Substitutions at the interface between a nanobody and a Caulobacter AraC/XylS-type protein

The target, an HTH araC/xylS-type domain-containing protein from Caulobacter, was represented by the sequence: MRDRGWSGRLWLGRDWWGFEGASGDSRTHGHLCAQVVAGLNGPVRVETEQGLVEAAVIAIAPGVRHRLLASESLRAVYPRPLGRLARRWNVGGWATPVAAAPTEWTTVLTSERLDEALDAEAALGEAETIDPRLRTVLDALDGDLDLAELAGRVGLSPARLRALALAELAAPLSHWRLWLRLETAMLSVRAGESLAAAAAEAGFVDQSHLNRAMRRFFGVTPLTALQLMGER

The starting binder was a nanobody of 118 residues, numbered here sequentially and not by an antibody scheme: EVQLVESGGGLVQPGGSLRLSCAASDYDIEFKRVGWYRQAPGKGREFVAAIKWEGKTYYADSVKGRFTISRDNSKNTVYLQMNSLRAEDTAVYYCAAYGSLIFGEYYWGQGTQVTVSS

Structure prediction before any mutation:
């Protein structure tokens, strides 16, 4: 129980990850995913280098360093990168790194059934199409192959693979590797694997490494996430 | 429609062997992670084994040394060779497959029964 102040429910959807509940004070961090946070009993507050943003719903662009201040009741949505929801909400095109979200998203985020509302919103979008060689690399990225091995398997030099990834994924493959390993671990835990086995399979050094990655991207440990996902 | 179909289950005596198959249709499992899971009556689902794209394999401690997972890409099929079977291996065995998690592609089979009894 290392997640002081965090409690609630976590969903792993096809196009998004979702959380509802109390949040602890997150430390300043940044992550691959965009994050949209809605306060259920009042505004949410996000601290950035440019100051404090306070609103009913706040959108945080991918990679932006921020600190979510503690809230007794909120929802957080992490549109899956390249997925239909991220495309629908035009995540890569946000003008301000942290800002109050459009009014129509408030309706989605305050719906009685968040998961159904998010799925309906995602259905209005289309997934991003990426180079097939890059898709093949992403299928294997949570494994042990290094960049040179991955590049060779798809007929590219390492430099060309890096350039392709930056152009089409807007982030280095190392950032994507960590994200994909985290997703692999959490899906494995949901499927019945122990935390230790899931961490090892996903390429984490140990459970502590998995715990740190999970906190970095979602603000909770894998044990808390498993408890939160038990209600579907 | 994507389908994963498990086969090869059955009744076997302790110490015996079975080979399970997970055949995929409308989903190419080359370059994908495929795992085997099991669920005994009244218990939660338990991880058994997985094989990743590069061929690296992973096993639950309870089956290490007795079970072997393998892949035949020409048949779009993953196998679980189960040797030295014990009563506690009795369960429904499921396969699951995925690759590009960023697109939400995660699929389960319907399961095949394995019963180990005298």
């Amino acid at each position: 129980m290392r997640d002081r102040g965090w409690s609630g429910r976590l969903w792993l959807g096809r196009d998004w990850w979702g959380f509802e509940g109390a949040s602890g004070d997150s430390r300043t961090h940044g992550h691959l995913c965009a994050q949209v946070v809605a306060g259920l009993n009042g505004p949410v507050r996000v601290e950035t280098e440019q100051g404090l943003v306070e609103a009913a719903v706040i959108a945080i662009a991918p990679g932006v360093r921020h600190r979510l201040l503690a809230s007794e009741s909120l929802r957080a949505v992490y549109p899956r990168p390249l997925g239909r929801l991220a495309r629908r909400w035009n995540v890569g095109g946000w003008a301000t790194p942290v800002a109050a979200a459009p009014t129509e998203w408030t309706t989605v985020l305050t719906s009685e059934r968040l998961d159904e509302a998010l799925d309906a919103e995602a259905a209005l979008g289309e997934a991003e199409t990426i180079d097939p060689r890059l898709r093949t690399v992403l299928d294997a990225l949570d494994g042990d192959l290094d960049l040179a091995e991955l590049a060779g398997r798809v007929g590219l030099s390492p430099a060309r693979l890096r350039a392709l990834a930056l152009a089409e994924l807007a982030a280095p493959l190392s950032h994507w590797r960590l994200w994909l390993r985290l997703e692999t671990a959490m899906l494995s835990v949901r499927a019945g694997e122990s935390l230790a086995a899931a961490a090892a399979e996903a390429g984490f050094v140990d459970q502590s490494h998995l715990n740190r990655a999970m906190r970095r991207f979602f603000g909770v440990t894998p044990l808390t996430a498993l408890q939160l996902m038990g209600e579907r | 429609e994507v389908q994963l179909v498990e086969s090869g289950g059955g009744l076997v005596q302790p110490g015996g062997s079975l080979r399970l198959s997970c055949a995929a249709s409308d989903y190419d499992i080359e370059f994908k992670r495929v795992g085997w899971y099991r669920q005994a009556p009244g218990k939660g689902r338990e991880f058994v084994a997985a094989i990743k794209w590069e061929g690296k394999t992973y096993y639950a401690d309870s089956v290490k040394g007795r079970f072997t997972i393998s892949r035949d890409n020409s048949k779009n099929t993953v196998y679980l060779q189960m040797n030295s079977l014990r009563a506690e291996d009795t369960a429904v065995y499921y396969c699951a497959a995925y690759g590009s998690l960023i697109f939400g592609e995660y699929y389960w089979g319907q399961g095949t029964q394995v019963t180990v009894s005298s």

The site on the target combined a hydrophobic patch (L82, L138, W176 and L180), a helical surface running from E183 to A191, and the acidic residues D139, D144, E193 and E201. In the starting model, the binder's CDR3 covered the patch and part of the helix, CDR1 and CDR2 faced the acidic residues, and the framework rested against target A191 and E193. All structures and changes in binding described here were estimated by computation, and none was measured.

Carrying R33W, the nanobody was predicted to be a far weaker binder than the starting design. In CDR1, R33 had formed salt bridges with target E193 and E201. Tryptophan offered bulk but no charge to pair with these carboxylates, and the variant could not be placed reliably on the target.

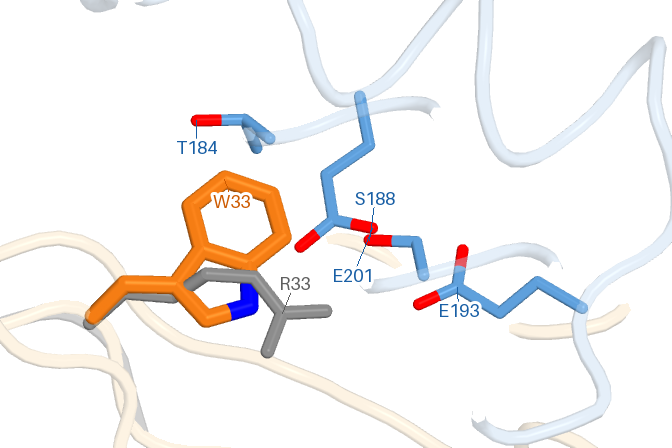
R33W laid onto the earlier pose near target S188, E193 and E201, with the old side chain in gray, the new one in orange and target residues in blue. Throughout, dashed lines are the polar contacts of just the one model drawn; the description keeps to bonds found in a majority of the models.

With R33P+F103D, the binder was expected to hold the target much less firmly than the starting design, and no dependable complex emerged. Proline removed the same positive charge, while aspartate replaced a CDR3 ring that had lain against target L82, A127, I130 and R135. Either loss could have been responsible.

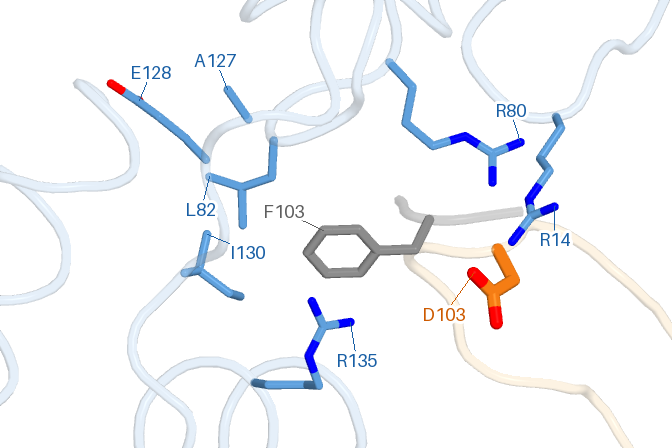
F103D with target L82, A127, I130 and R135.

Following R33G, computed binding was sharply reduced, again without a well-defined pose. Since a very large and a very small replacement had fared alike, the missing arginine was a likelier cause than crowding. The starting design remained the current lead.

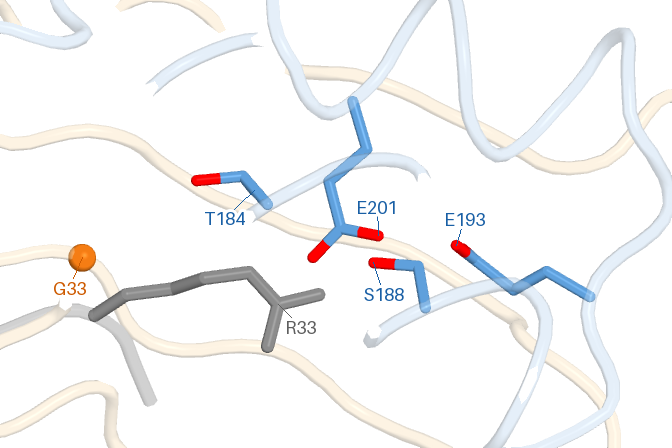
R33G beside target T184, S188, E193 and E201.

Carrying Y98S+I102T+G104N in CDR3, the nanobody was predicted to be a stronger binder and became the current lead. Y98 had only grazed target T184 and S188, and serine made no lasting contact. I102 had occupied the hydrophobic patch, whereas threonine merely brushed target R14 and R80, and the new N104 side chain settled against R80.

The pose shifted as well. Binder F103 met target R14 and binder Y106 gained a hydrogen bond to target S188, while binder S100 lost its backbone bond to target D139 and binder L101 left target E183 and L187. The benefit may have come from this rearrangement and could not be assigned to one substitution.

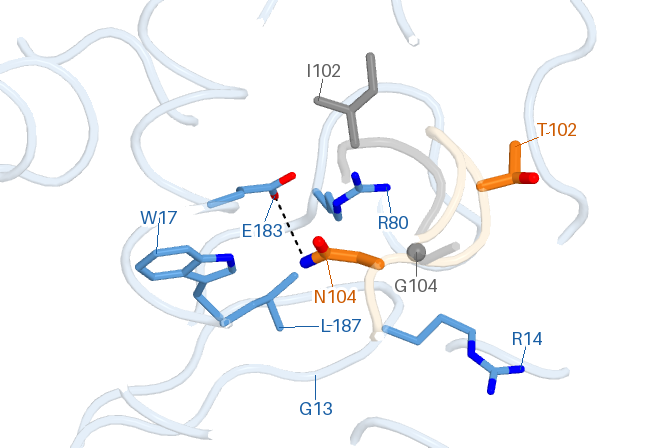
I102T+G104N, with the old binder laid onto the new pose, near target G13, R14, R80 and E183.

With Y106F, the modelled binder held the target more firmly, and the substitution was kept. This CDR3 ring lost its hydrogen bond to target S188 but still lay on L187, S188 and A191, suggesting that the largely nonpolar surface had little use for a hydroxyl. Elsewhere, binder R45 reached target A191, binder T102 reached target A127, and the backbones of binder N104 and target R14 formed a hydrogen bond. The salt bridge from binder K56 to target D144 was lost.

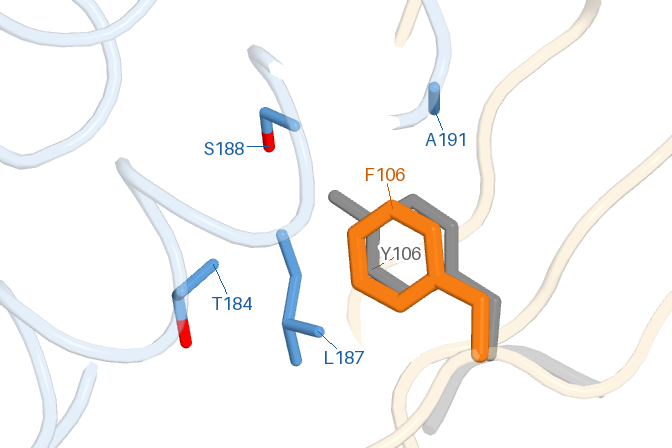
Y106F with target T184, L187, S188 and A191.

Following F31K+F103E, predicted binding fell far below that of the current lead. In CDR1, F31 had touched target T136, D139, A140 and R153, of which lysine retained only T136. Binder E103 stayed against target R14 without forming a salt bridge. Some contacts appeared elsewhere, but the hydrogen bonds from binder W53 and N104 to the backbones of target A140 and R14 disappeared. At least one of the two aromatic rings seemed to be poorly replaced by a charge.

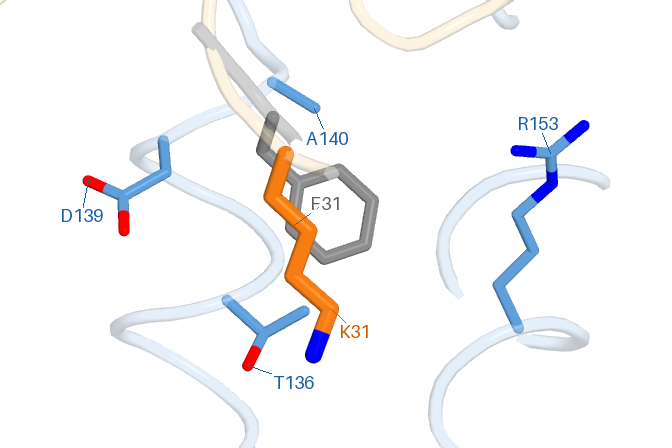
F31K among target T136, D139, A140 and R153.

Carrying K32H+A50K+E54D, the nanobody was computed to be a much weaker binder than the current lead, and its position on the target was uncertain. K32 in CDR1 had paired with target D139, a role that mostly neutral histidine would fill poorly. In CDR2, A50 had lain just within reach of target E201, and E54 had bonded to the backbone of target D144. The three effects could not be separated.

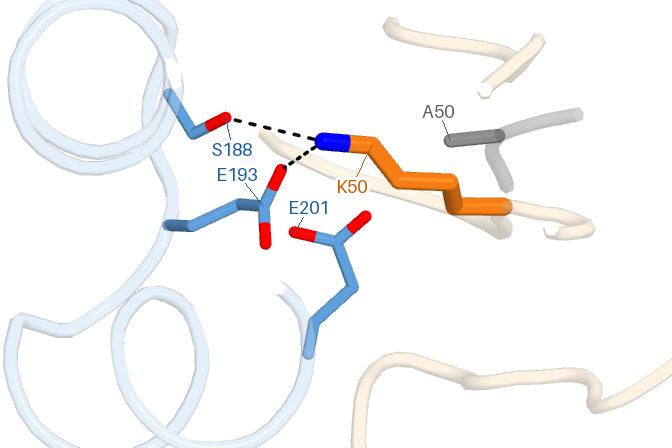
A50K near target S188, E193 and E201.

With T102I, which restored the original residue, the binder was predicted to hold the target far less firmly than the current lead. Isoleucine gave up threonine's contact with target A127 and returned to L82, W176 and L180. The salt bridge from binder K56 to target D144 also returned, but binder E54 and N104 lost their hydrogen bonds to target D144 and E183, respectively. Filling the hydrophobic patch from this position apparently came at the cost of a better arrangement of the loops.

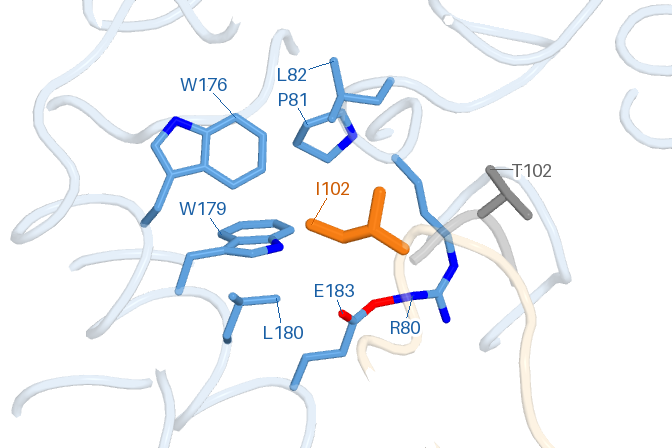
T102I with target R80, L82, W176, L180 and E183.

Following F31Y+A50L, modelled binding was greatly reduced, and no trustworthy pose was found. Tyrosine added a hydroxyl to the ring that had fitted against target T136, D139, A140 and R153, and leucine enlarged a small side chain near target E201. Crowding at either position was plausible, although there were no contacts to confirm it.

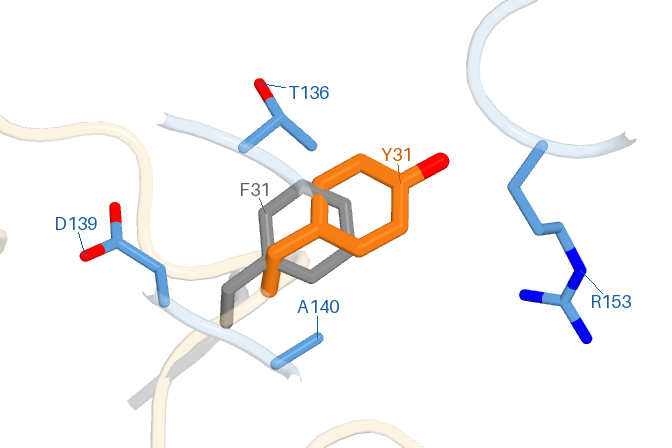
F31Y among target T136, D139, A140 and R153.

Carrying R33H+F103W+N104S, the nanobody was expected to be a far weaker binder than the current lead and had no settled placement. The variant again lacked the arginine that paired with target E193 and E201, and it bore a larger ring where F103 had met target R14. It also shortened binder N104, which had hydrogen-bonded to target G13, R14 and E183. Earlier results suggested that losing R33 could have sufficed, so the other two substitutions could not be judged.

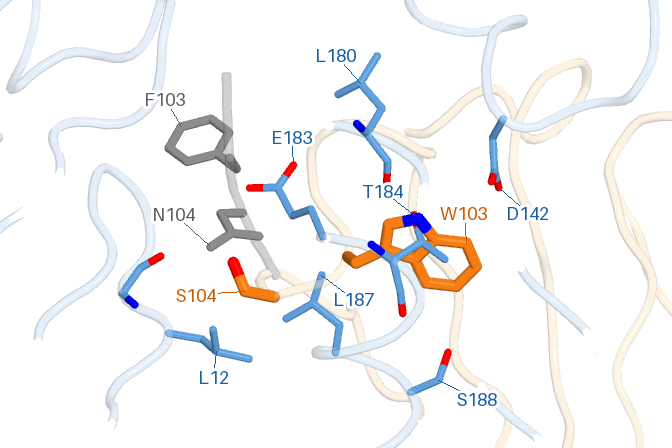
N104S+F103W laid onto the earlier pose, with target G13, L180, E183 and L187.

With E54K, the binder held the target less firmly in the prediction than the current lead did. The charge reversal in CDR2 removed an acid from beside target D144 and created a salt bridge to target E149, but it gave up the contact with G143 and the hydrogen bond to the D144 backbone. Binder K52 lost its bond to the backbone of target D142. At target D139, binder F31 lost contact and binder K32 exchanged its salt bridge for a backbone hydrogen bond. Better charge matching seemingly did not repay these changes in fit.

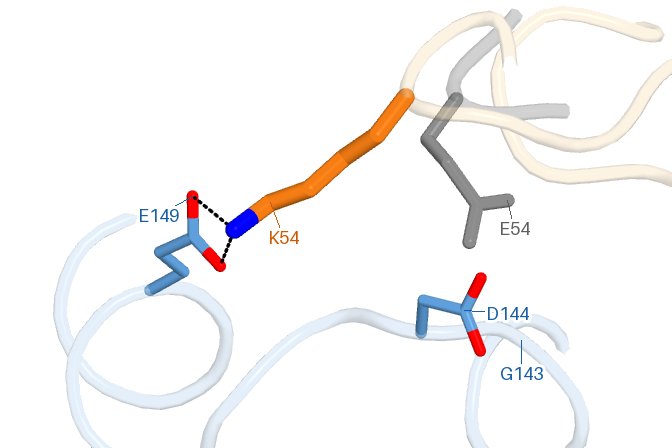
E54K beside target G143, D144 and E149.

Following K32H+A50K, computed binding was severely reduced, and the complex was again poorly defined. E54D had therefore not been necessary for the earlier loss with this pair. Every variant that enlarged binder A50 had fared badly, hinting at limited room near target E201, but that position was never changed alone.

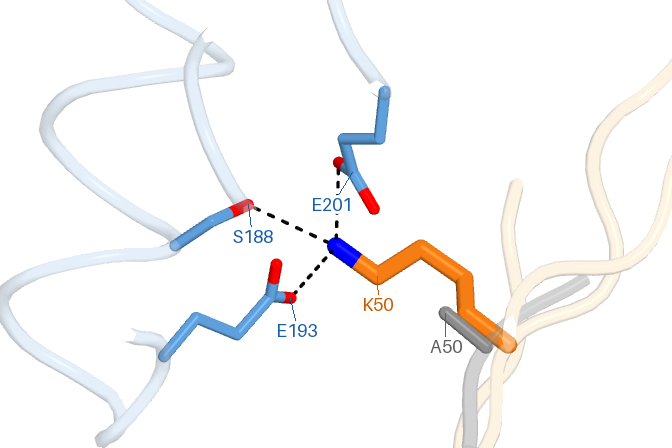
A50K with target S188, E193 and E201.

Carrying Y58K+F103K, the nanobody was predicted to be a much weaker binder than the current lead, with no reliable pose. Y58 in CDR2 had rested on target E201, and F103 in CDR3 on target R14. Lysine removed both flat surfaces and, at position 103, may also have been repelled by the target's arginine.

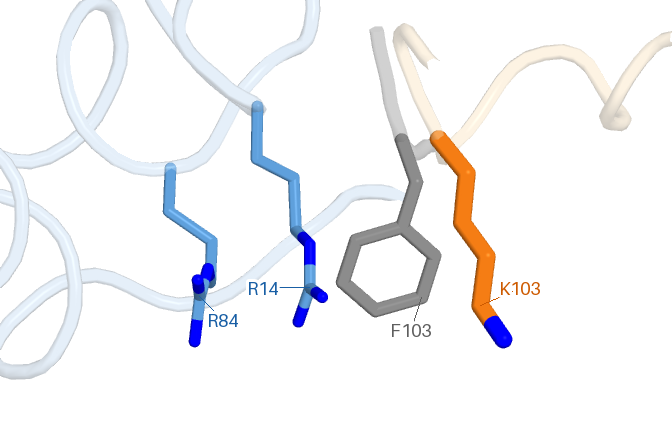
F103K near target R14 and R84.

With W53D+S98R, the modelled binder held the target more firmly and became the current lead. In CDR2, W53 had lain on target A140, G143 and L145 and bonded to the A140 backbone. Aspartate instead hydrogen-bonded to the backbones of target D144 and L145, as suits a short carboxylate facing a loop, despite the nearby charge of D144. In CDR3, where S98 had lacked a stable partner, arginine was long enough to form a salt bridge with target E183, bond to T184 and lie along L187, although it approached the target's positive R80.

Binder K52 also gained a salt bridge to target D144, while binder F31 exchanged target D139 and A140 for L145, and binder K32 lost its salt bridge to target D139. The new polar contacts presumably outweighed these losses and both repulsions, but neither substitution was tested alone.

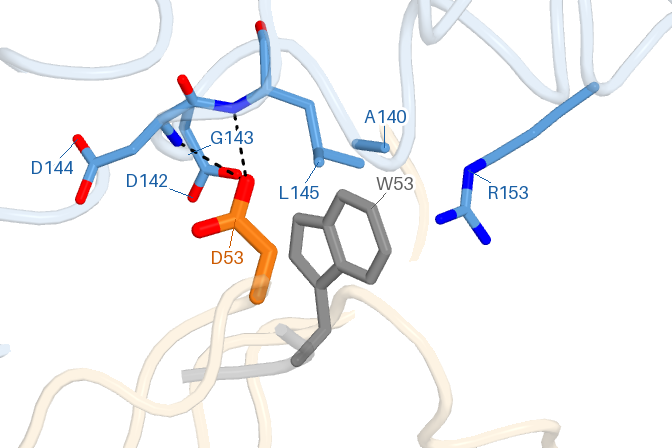
W53D with target A140, G143, D144 and L145.

Following Y58Q, predicted binding was reduced relative to the current lead. Glutamine still touched target E201 and added a hydrogen bond to the backbone of target A197, while binder K56 and E105 gained contacts with target D144 and R14. These gains did not explain the decline, though an aromatic ring may simply have covered E201 better than a flexible polar chain.

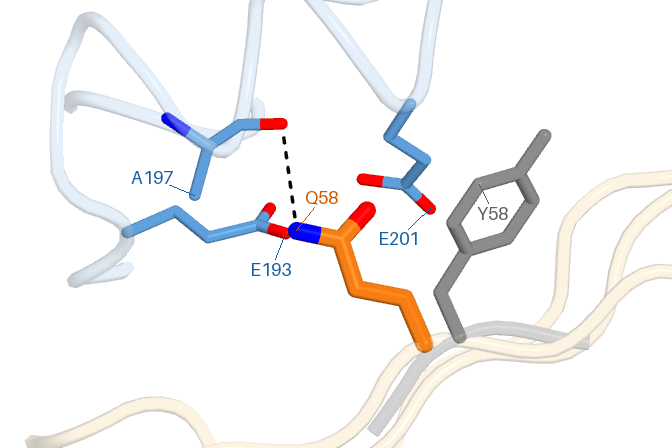
Y58Q near target E193, A197 and E201.

The best design overall carried W53D+Y98R+I102T+G104N+Y106F and was predicted to bind far better than the starting nanobody, through a confidently modelled interface. Its sequence was: EVQLVESGGGLVQPGGSLRLSCAASDYDIEFKRVGWYRQAPGKGREFVAAIKDEGKTYYADSVKGRFTISRDNSKNTVYLQMNSLRAEDTAVYYCAARGSLTFNEFYWGQGTQVTVSS

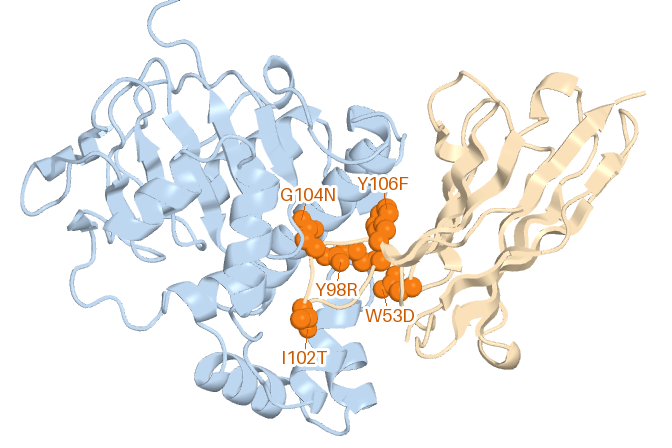
The whole final complex, with the target in pale blue, the binder in pale orange and the side chains that differ from the start as orange spheres.

Taken together, the predictions favored a binder that met the target's acidic residues with well-placed positive charges: R33 against E193 and E201, R98 against E183, and K52 against D144. Along the target loop from G143 to L145, they favored the binder's acidic D53 and E54, which bonded to the backbone. In CDR3, the preferred arrangement placed L101 on the hydrophobic patch, a small polar threonine at 102, and an asparagine at 104 against the backbone of target G13 and R14. Aromatic rings at binder positions 31, 58, 103 and 106 completed the interface, with phenylalanine preferred to tyrosine at 106 and framework Y37, R45 and W108 gathered around target A191.

The predictions argued most clearly against replacing binder R33 or returning isoleucine to position 102, and also against lysine at 54 and glutamine at 58. Larger residues at 50, charged residues at 103 and replacements of F31 or K32 appeared unfavorable, but were seen only alongside other substitutions. An added salt bridge or hydrogen bond was not in itself a sign of better predicted binding, and had to be weighed against the fit of the surrounding loops.